The target is a bacterial CBS domain-containing protein.

Target sequence: MRATVAPIERFMSSVLVVIAPEQPLLEAARLMRLHSIRHLPVVQKGKLVGILSQRDVHLLETLDDVDPARVLVEEAMVRDLYTVEPDEPIDHVASQMAERRIGTAVVAHGPKLLGLFTTTDALRALAAYAIAGEVPGGDEAME

Starting nanobody, numbered sequentially along the chain: DVQLVESGGGLVQPGGSLRLSCAASESLSRISTMAWYRQGPGEQRELVAVILRSGRTGYADSVKGRFTISRDNAKNMVYLLMSNLRPEDTAVYYCNRLGGDPWGQGTQVTVSS

Folding the sequences together gives this model.
């Protein structure tokens, strides 16, 4: 039985690309495909203002009278963000995401965006634990 | 958290009209896009209509021209005016943000003679 729980930063996805809220949804979709990401942080004047998900973009695209080239990112982004510190234990974050039905947690330290923790990241963490027989992140391995 | 309460459903005859209402929590003003969904018996929940913060609307082909979505941000309300109802519109109707979770209880609409 493991007593140590890994911090969320061990399993989070790094933020490589962001988008501005006034950019078209079509550009967000292109960036998601280009970078193979399903969530895109929305940043205005250095501040995180929302998260855009590929699922939400795809839902809008099912409606023929909604043109992604004319819809702005800010119109489709989620503004109510769940933000956690990088040292937050992964079991607490995952439990909060399940209870509140949140698909993405923002990992930040003060104003600095460090990464995202998605349901996909949670599945990867689960798979890693199942393969290793342990919860990663409690070990101080020599590398 | 966003809390959503749907109302206005009922039993109507084909060709009839209903207006659905969605009362959302006071944090709704922070949500960009609101939507109505529906779920028929044994079916997946499907997107019916959206209204963006700009007031732009979008509709599924099956309801276009018959349904009208609107919102009142001051009252935290979203509406779905349904006209010329058909038996295939029978479903539980849900309001949420686009791609939303959690869901309210929904409101039953039954179109039957």

All structures and effects described here come from computational prediction, and none has been confirmed by experiment.

## Design 1: Arg56→Ser/Gly99→Phe

The binder's Arg56, in CDR2, hydrogen-bonds to the backbone of target Arg70, while the backbone of Gly99, in CDR3, bonds to target Arg55. The double mutant is predicted to bind far worse than the starting nanobody. No reliable pose emerges. Serine may be too short to reach Arg70, or phenylalanine too bulky to sit against the helix bearing Arg55.

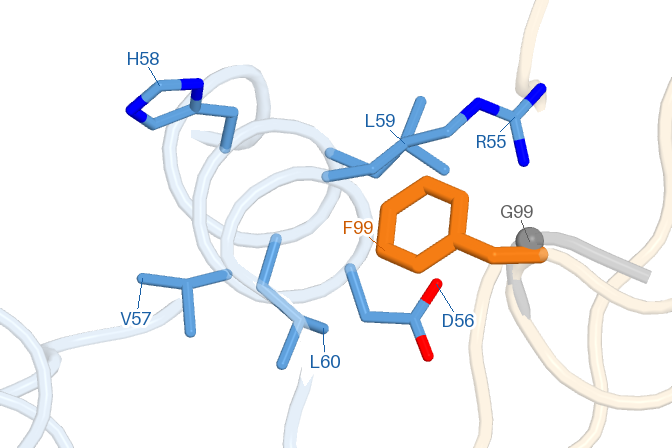
Gly99→Phe, overlaid on the earlier pose near target Arg55, Asp56 and Leu59, with the old side chain gray, the new one orange and target residues blue. The close-ups each come from a single predicted structure, whose polar contacts are dashed; only those that persist from model to model count as bonds in the text.

## Design 2: Arg30→Trp/Gly99→Trp

Binder Arg30, in CDR1, has no stable contact, and Gly99 has its backbone bond to target Arg55. Predicted affinity falls sharply, and the binder's placement is again uncertain. A second large ring at position 99 suggests crowding, although Trp30 could also contribute.

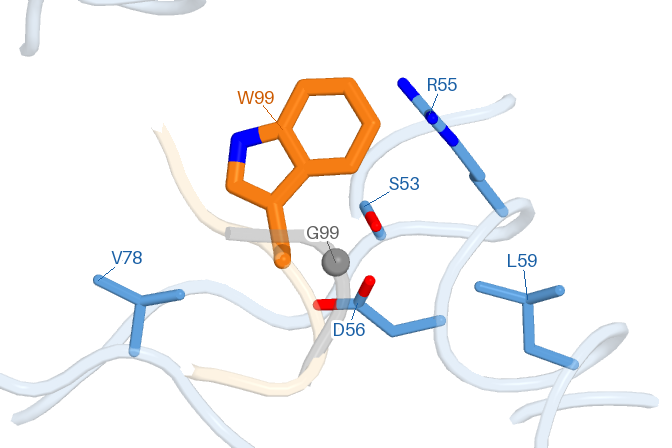
Gly99→Trp beside target Arg55, Asp56, Leu59 and Val78.

## Design 3: Tyr59→Trp/Leu98→Ala

Binder Tyr59, in CDR2, bonds through its backbone to target Asp65. Leu98, in CDR3, rests against Asp56, Leu59 and Leu60 on a target helix. The calculation strongly disfavors the pair and finds no convincing pose. Alanine would leave much of the hydrophobic patch uncovered, but its effect cannot be separated from tryptophan's.

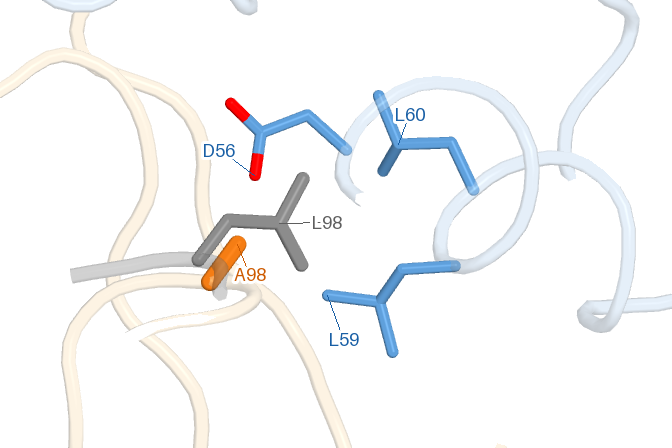
Leu98→Ala opposite target Asp56, Leu59 and Leu60.

## Design 4: Tyr59→Asn/Leu98→Phe

The same binder residues change: Tyr59, bonded to target Asp65, and Leu98, on the helical patch. This combination is predicted to be neutral, so the starting sequence is kept. Phe98 covers the patch and also reaches target Ala76, while Asn59 makes a backbone bond to target Asp64. Binder Lys64 and Arg97 gain salt bridges to target Asp64 and Asp80, respectively, but Gly99 loses its bond. Gains and losses may cancel, and position 98 seems able to accept a larger hydrophobe.

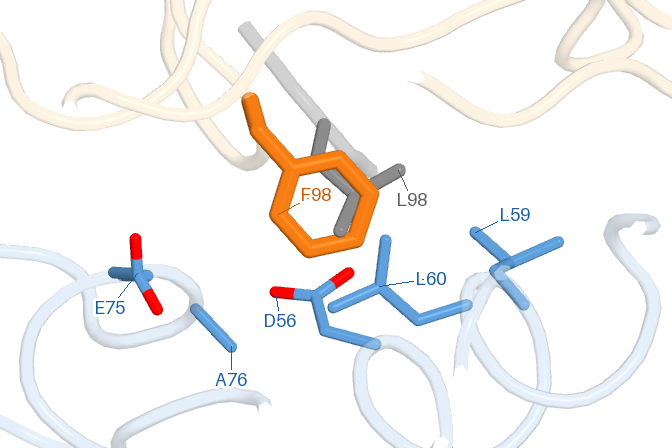
Leu98→Phe with target Asp56, Leu59, Leu60 and Ala76.

## Design 5: Leu28→Ile/Arg53→Thr

Binder Leu28, in CDR1, has no lasting contact, and Arg53, in CDR2, lies near the like charge of target Arg79. The design is predicted to bind better and becomes the best design so far. Thr53 hydrogen-bonds to the backbone of target Glu75, and binder Lys64 now touches target Asp65. Ile28 remains out of contact, so exchanging repulsion for a hydrogen bond is the likelier explanation, though neither mutation is tested alone.

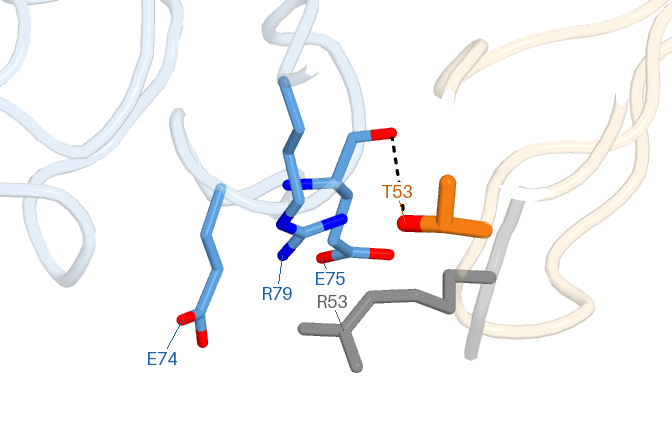
Arg53→Thr near target Glu74, Glu75 and Arg79.

## Design 6: Thr53→Lys/Gly99→Asp

Binder Thr53 bonds to the backbone of target Glu75, and Gly99 to target Arg55. Compared with Design 5, predicted affinity falls steeply. Lys53 gives up the bond and returns a positive charge to the vicinity of target Arg79. Asp99 forms a salt bridge with Arg55 but also approaches target Asp56. These repulsions probably outweigh the new ion pair.

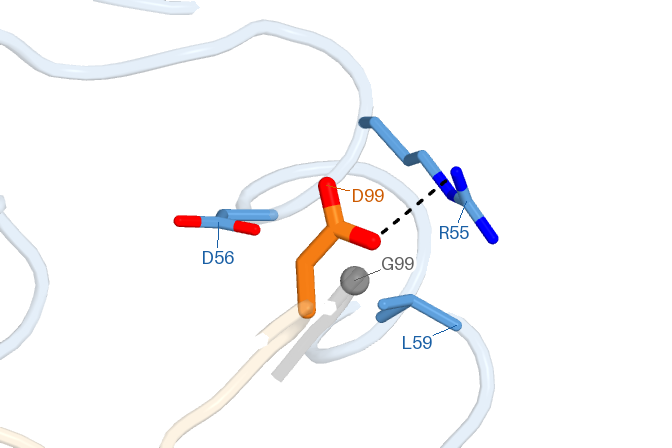
Gly99→Asp beside target Arg55, Asp56 and Leu59.

## Design 7: Tyr59→Asp/Gly99→Tyr

Binder Tyr59 and Gly99 use their backbones to hold target Asp65 and Arg55, respectively. Replacing them is predicted to be highly deleterious. Both bonds disappear, and Asp59 sits near the negative charge of Asp65. Tyr99 does lie against target Arg55 and Leu59, but that packing apparently cannot compensate.

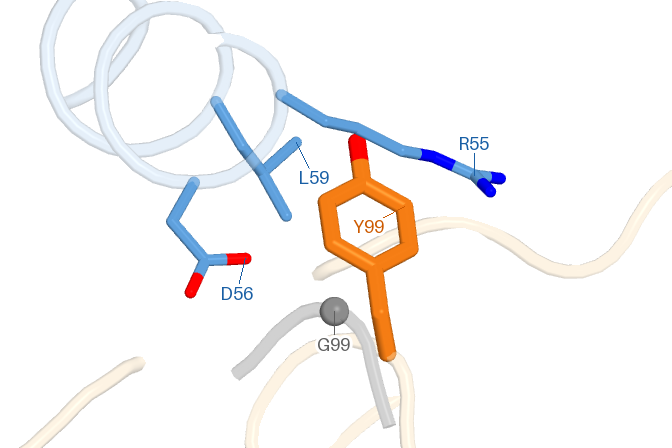
Gly99→Tyr with target Arg55, Asp56 and Leu59.

## Design 8: Leu52→Ile/Tyr59→Trp/Gly100→Phe

In the binder's CDR2, Leu52 lies against target Glu75 and Tyr59 bonds to target Asp65. Gly100, in CDR3, has no regular partner. The triple mutant is predicted to bind much worse. Without a dependable pose, the cause remains unclear, although Design 3 also combined Trp59 with an uncertain placement.

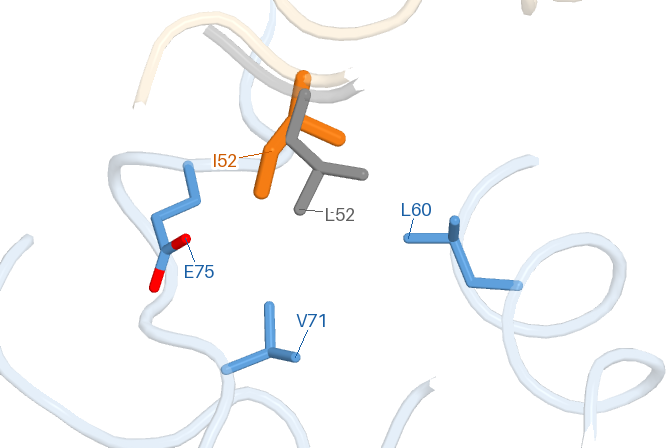
Leu52→Ile, overlaid on the earlier pose near target Leu60, Val71 and Glu75.

## Design 9: Ile31→Leu/Asp101→Gly

Binder Ile31, in CDR1, makes no consistent contact, and Asp101, in CDR3, only grazes target Arg101. Predicted affinity rises, making this the best design so far. Leu31 settles against the target loop at Arg79 and Asp80 and forms a backbone-to-backbone hydrogen bond with Arg79. Gly101 remains marginal. The new CDR1 contact plausibly explains the gain, perhaps because leucine, unbranched at its β-carbon, lets the loop adjust. A contribution from glycine cannot be excluded.

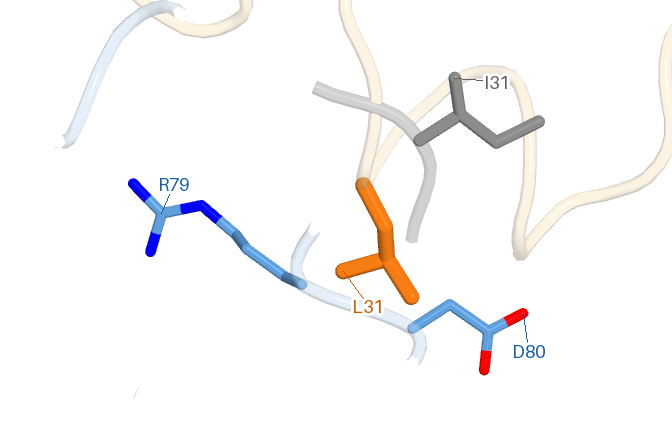
Ile31→Leu at target Arg79 and Asp80.

## Design 10: Val50→Leu/Thr53→Arg

Binder Val50, in CDR2, contacts target Leu60 and Leu63, and Thr53 bonds to the backbone of target Glu75. The pair is strongly disfavored by the calculation relative to Design 9. Leu50 keeps valine's partners, but Arg53 loses the bond and presses against the like-charged target Arg79. Binder Leu52 gains contact with target Val71, while Leu47 and Arg56 lose some packing. Repulsion is a likely cause, and the larger Leu50 may also disturb its neighbors.

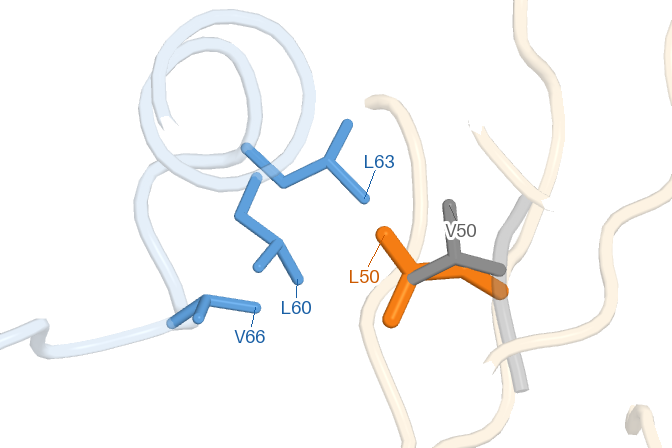
Val50→Leu facing target Leu60, Leu63 and Val66.

## Design 11: Ser29→Phe/Thr33→Val/Gly101→Asp

In the binder's CDR1, Ser29 has no stable partner and Thr33 brushes target Glu75 and Ala76. Gly101 makes only slight contact with target Arg101. Together the mutations are predicted to be harmless but no help, and Design 9 stands. Val33 packs against Ala76, while Phe29 finds no partner. Asp101 forms a salt bridge with target Arg101, but binder Arg97 loses its own with target Asp56, which may offset the gains.

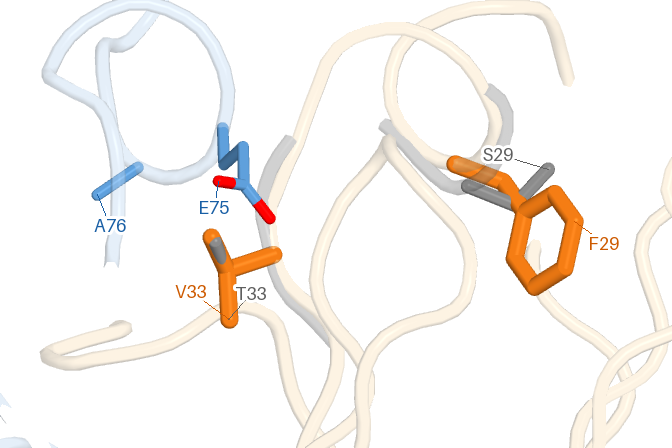
Thr33→Val and Ser29→Phe, with target Glu75 and Ala76.

## Design 12: Arg97→Gly/Gly101→Val

Binder Arg97, in CDR3, forms a salt bridge with target Asp56, and Gly101 skims target Arg101. Predicted affinity falls a long way. Neither replacement holds a contact, and CDR2 loses several interactions, including the bond from Thr53 to target Glu75. Removing arginine probably costs an anchor, while the flexibility of glycine may also unsettle the loop.

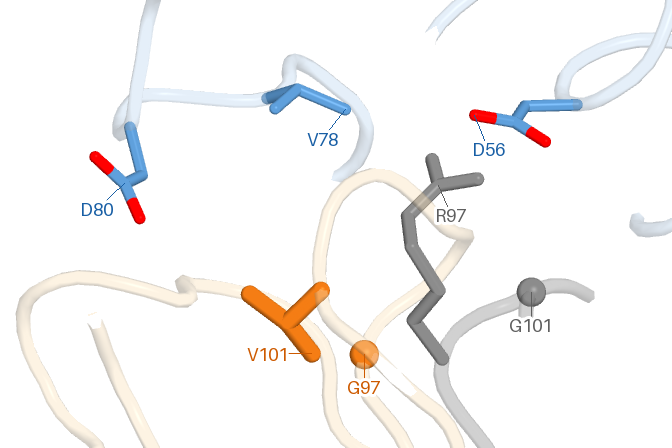
Arg97→Gly and Gly101→Val, with target Asp56, Val78 and Asp80.

## Design 13: Arg56→Leu/Gly99→Asp

Binder Arg56 now bonds to the backbone of target Arg70, lies along Val71 and forms a salt bridge with Glu75. Gly99 bonds to target Arg55. The mutations are predicted to be very harmful. Leu56 hardly reaches Val71 and cannot supply arginine's polar interactions. Asp99 touches target Val78 but again nears Asp56. Binder Leu98 takes over the bond to Arg55, yet Thr53 loses its hydrogen bond and Arg97 its salt bridge. Either mutation could be costly.

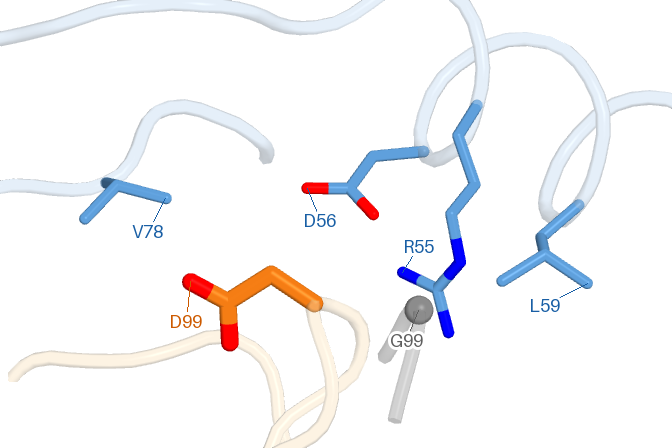
Gly99→Asp among target Arg55, Asp56, Leu59 and Val78.

## Design 14: Tyr59→Lys/Arg97→Phe/Leu98→Arg

Binder Tyr59 bonds to target Asp65, Arg97 pairs with target Asp56, and Leu98 covers the helical patch. This design is predicted to bind far worse. Lys59 preserves the backbone bond, but Phe97 has no partner. Arg98 leaves the patch, hydrogen-bonding to target Arg55 and Arg101 while facing the positive charge of Arg55, and Gly99 loses its bond. The loss of both the salt bridge and the hydrophobic packing probably dominates.

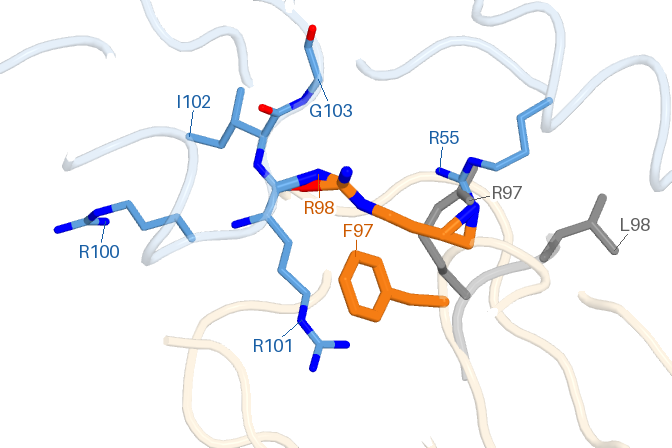
Leu98→Arg and Arg97→Phe near target Arg55, Arg100 and Arg101, with the old binder overlaid on the new pose.

## Design 15: Ser29→Phe/Ser32→Gly/Thr33→Val

All three mutations lie in the binder's CDR1, where Ser29 and Ser32 lack stable contacts and Thr33 lightly touches target Glu75 and Ala76. The set is predicted to be beneficial and replaces Design 9 as the best design so far. Val33 packs against Ala76, and Gly32 grazes target Met77. Phe29 now rests on target Arg79, which binder Arg30 also engages through packing and a backbone bond, although binder Glu26 comes near the like-charged target Asp80.

Design 11 shares Phe29 and Val33 without a predicted gain, so Gly32 may let the loop reshape. That design also carries Asp101, however, so the comparison does not isolate Gly32.

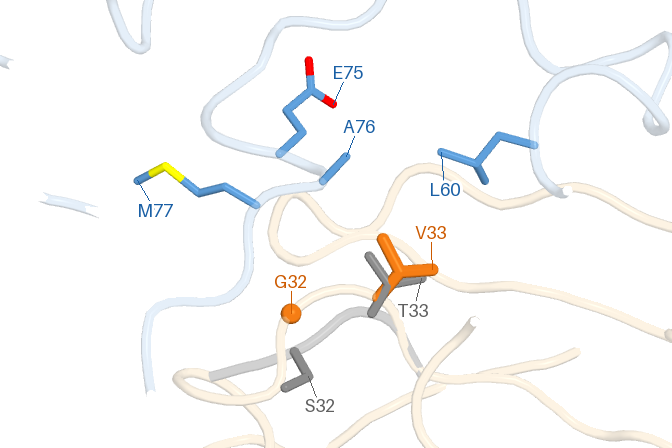
Thr33→Val and Ser32→Gly, with target Leu60, Glu75, Ala76 and Met77.

## Design 16: Gly32→Tyr/Thr57→Asn/Leu98→His

Binder Gly32 just reaches target Met77, and Thr57, in CDR2, brushes target Asp65 and Val66. Leu98 occupies the helical patch. Against Design 15, predicted affinity falls sharply, and no trustworthy pose is found. Tyrosine may crowd CDR1, and polar histidine may suit the target's leucines poorly, but the individual effects are unresolved.

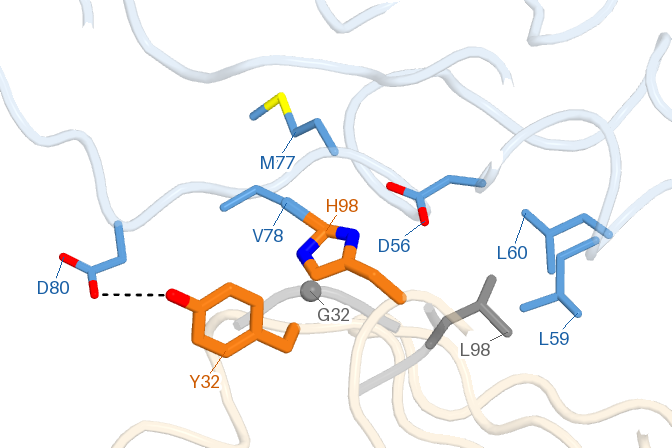
Leu98→His and Gly32→Tyr, with target Asp56, Leu59, Leu60, Met77 and Val78.

## Design 17: Thr53→Asp/Tyr59→Gln

Binder Thr53 now hydrogen-bonds to the backbones of target Glu74 and Glu75, and Tyr59 bonds to target Asp65. The calculation strongly disfavors the change. Gln59 keeps the backbone bond, while Asp53 trades threonine's bonds for a salt bridge with target Arg79. Opposite charge alone thus seems insufficient, perhaps because aspartate cannot donate a side-chain hydrogen bond. Losing the tyrosine ring may also matter.

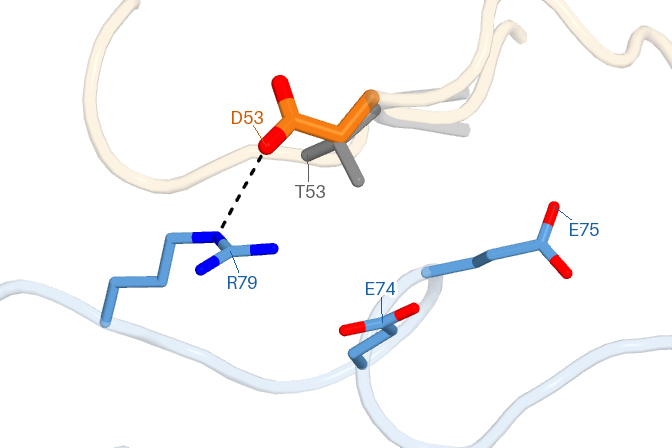
Thr53→Asp near target Glu74, Glu75 and Arg79.

## What the target wants from a binder

Design 15 is the best overall and is predicted to bind far better than the starting nanobody. It carries Leu28→Ile/Ser29→Phe/Ile31→Leu/Ser32→Gly/Thr33→Val/Arg53→Thr/Asp101→Gly.

Final sequence: DVQLVESGGGLVQPGGSLRLSCAASESIFRLGVMAWYRQGPGEQRELVAVILTSGRTGYADSVKGRFTISRDNAKNMVYLLMSNLRPEDTAVYYCNRLGGGPWGQGTQVTVSS

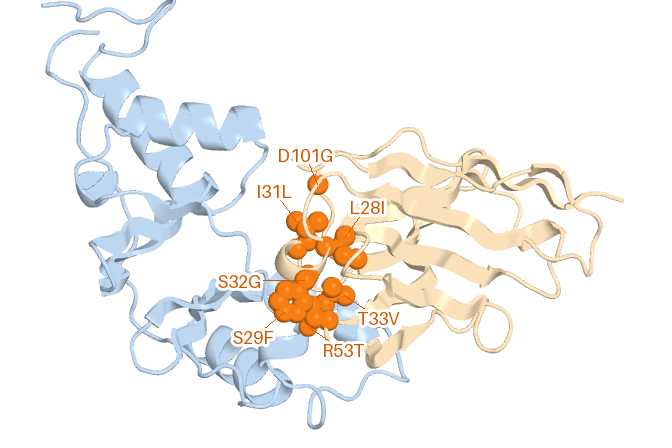
The final complex, with the target pale blue, the binder pale orange and side chains that differ from the start as orange spheres.

Along the target's Arg55–Leu60 helix, the predictions favor a binder with arginine at 97 to pair with Asp56, a substantial hydrophobe at 98, and glycine at 99 bonding to Arg55. Binder Leu47 and Val50 extend the hydrophobic contact to target Leu63.

Around target Glu75, they favor a small, neutral hydrogen-bond donor at binder position 53, supported by Leu52, Ser54 and the long, charged Arg56. Binder position 59 contacts the target mainly through its backbone, but no design replacing its tyrosine is predicted to bind better. In CDR1, the favored combination puts Val33 on target Ala76 and Phe29 on target Arg79, keeps position 32 small, and lets Arg30 engage target Arg79 and Asp80.

The predictions argue against bulky or acidic residues at binder position 99, either charge at 53, small or polar residues at 98, and loss of arginine at 56 or 97. Each of these changes appears alongside others, so the patterns are inferences. Across the designs, a new salt bridge brings no predicted gain when established hydrogen bonds or ion pairs are lost with it.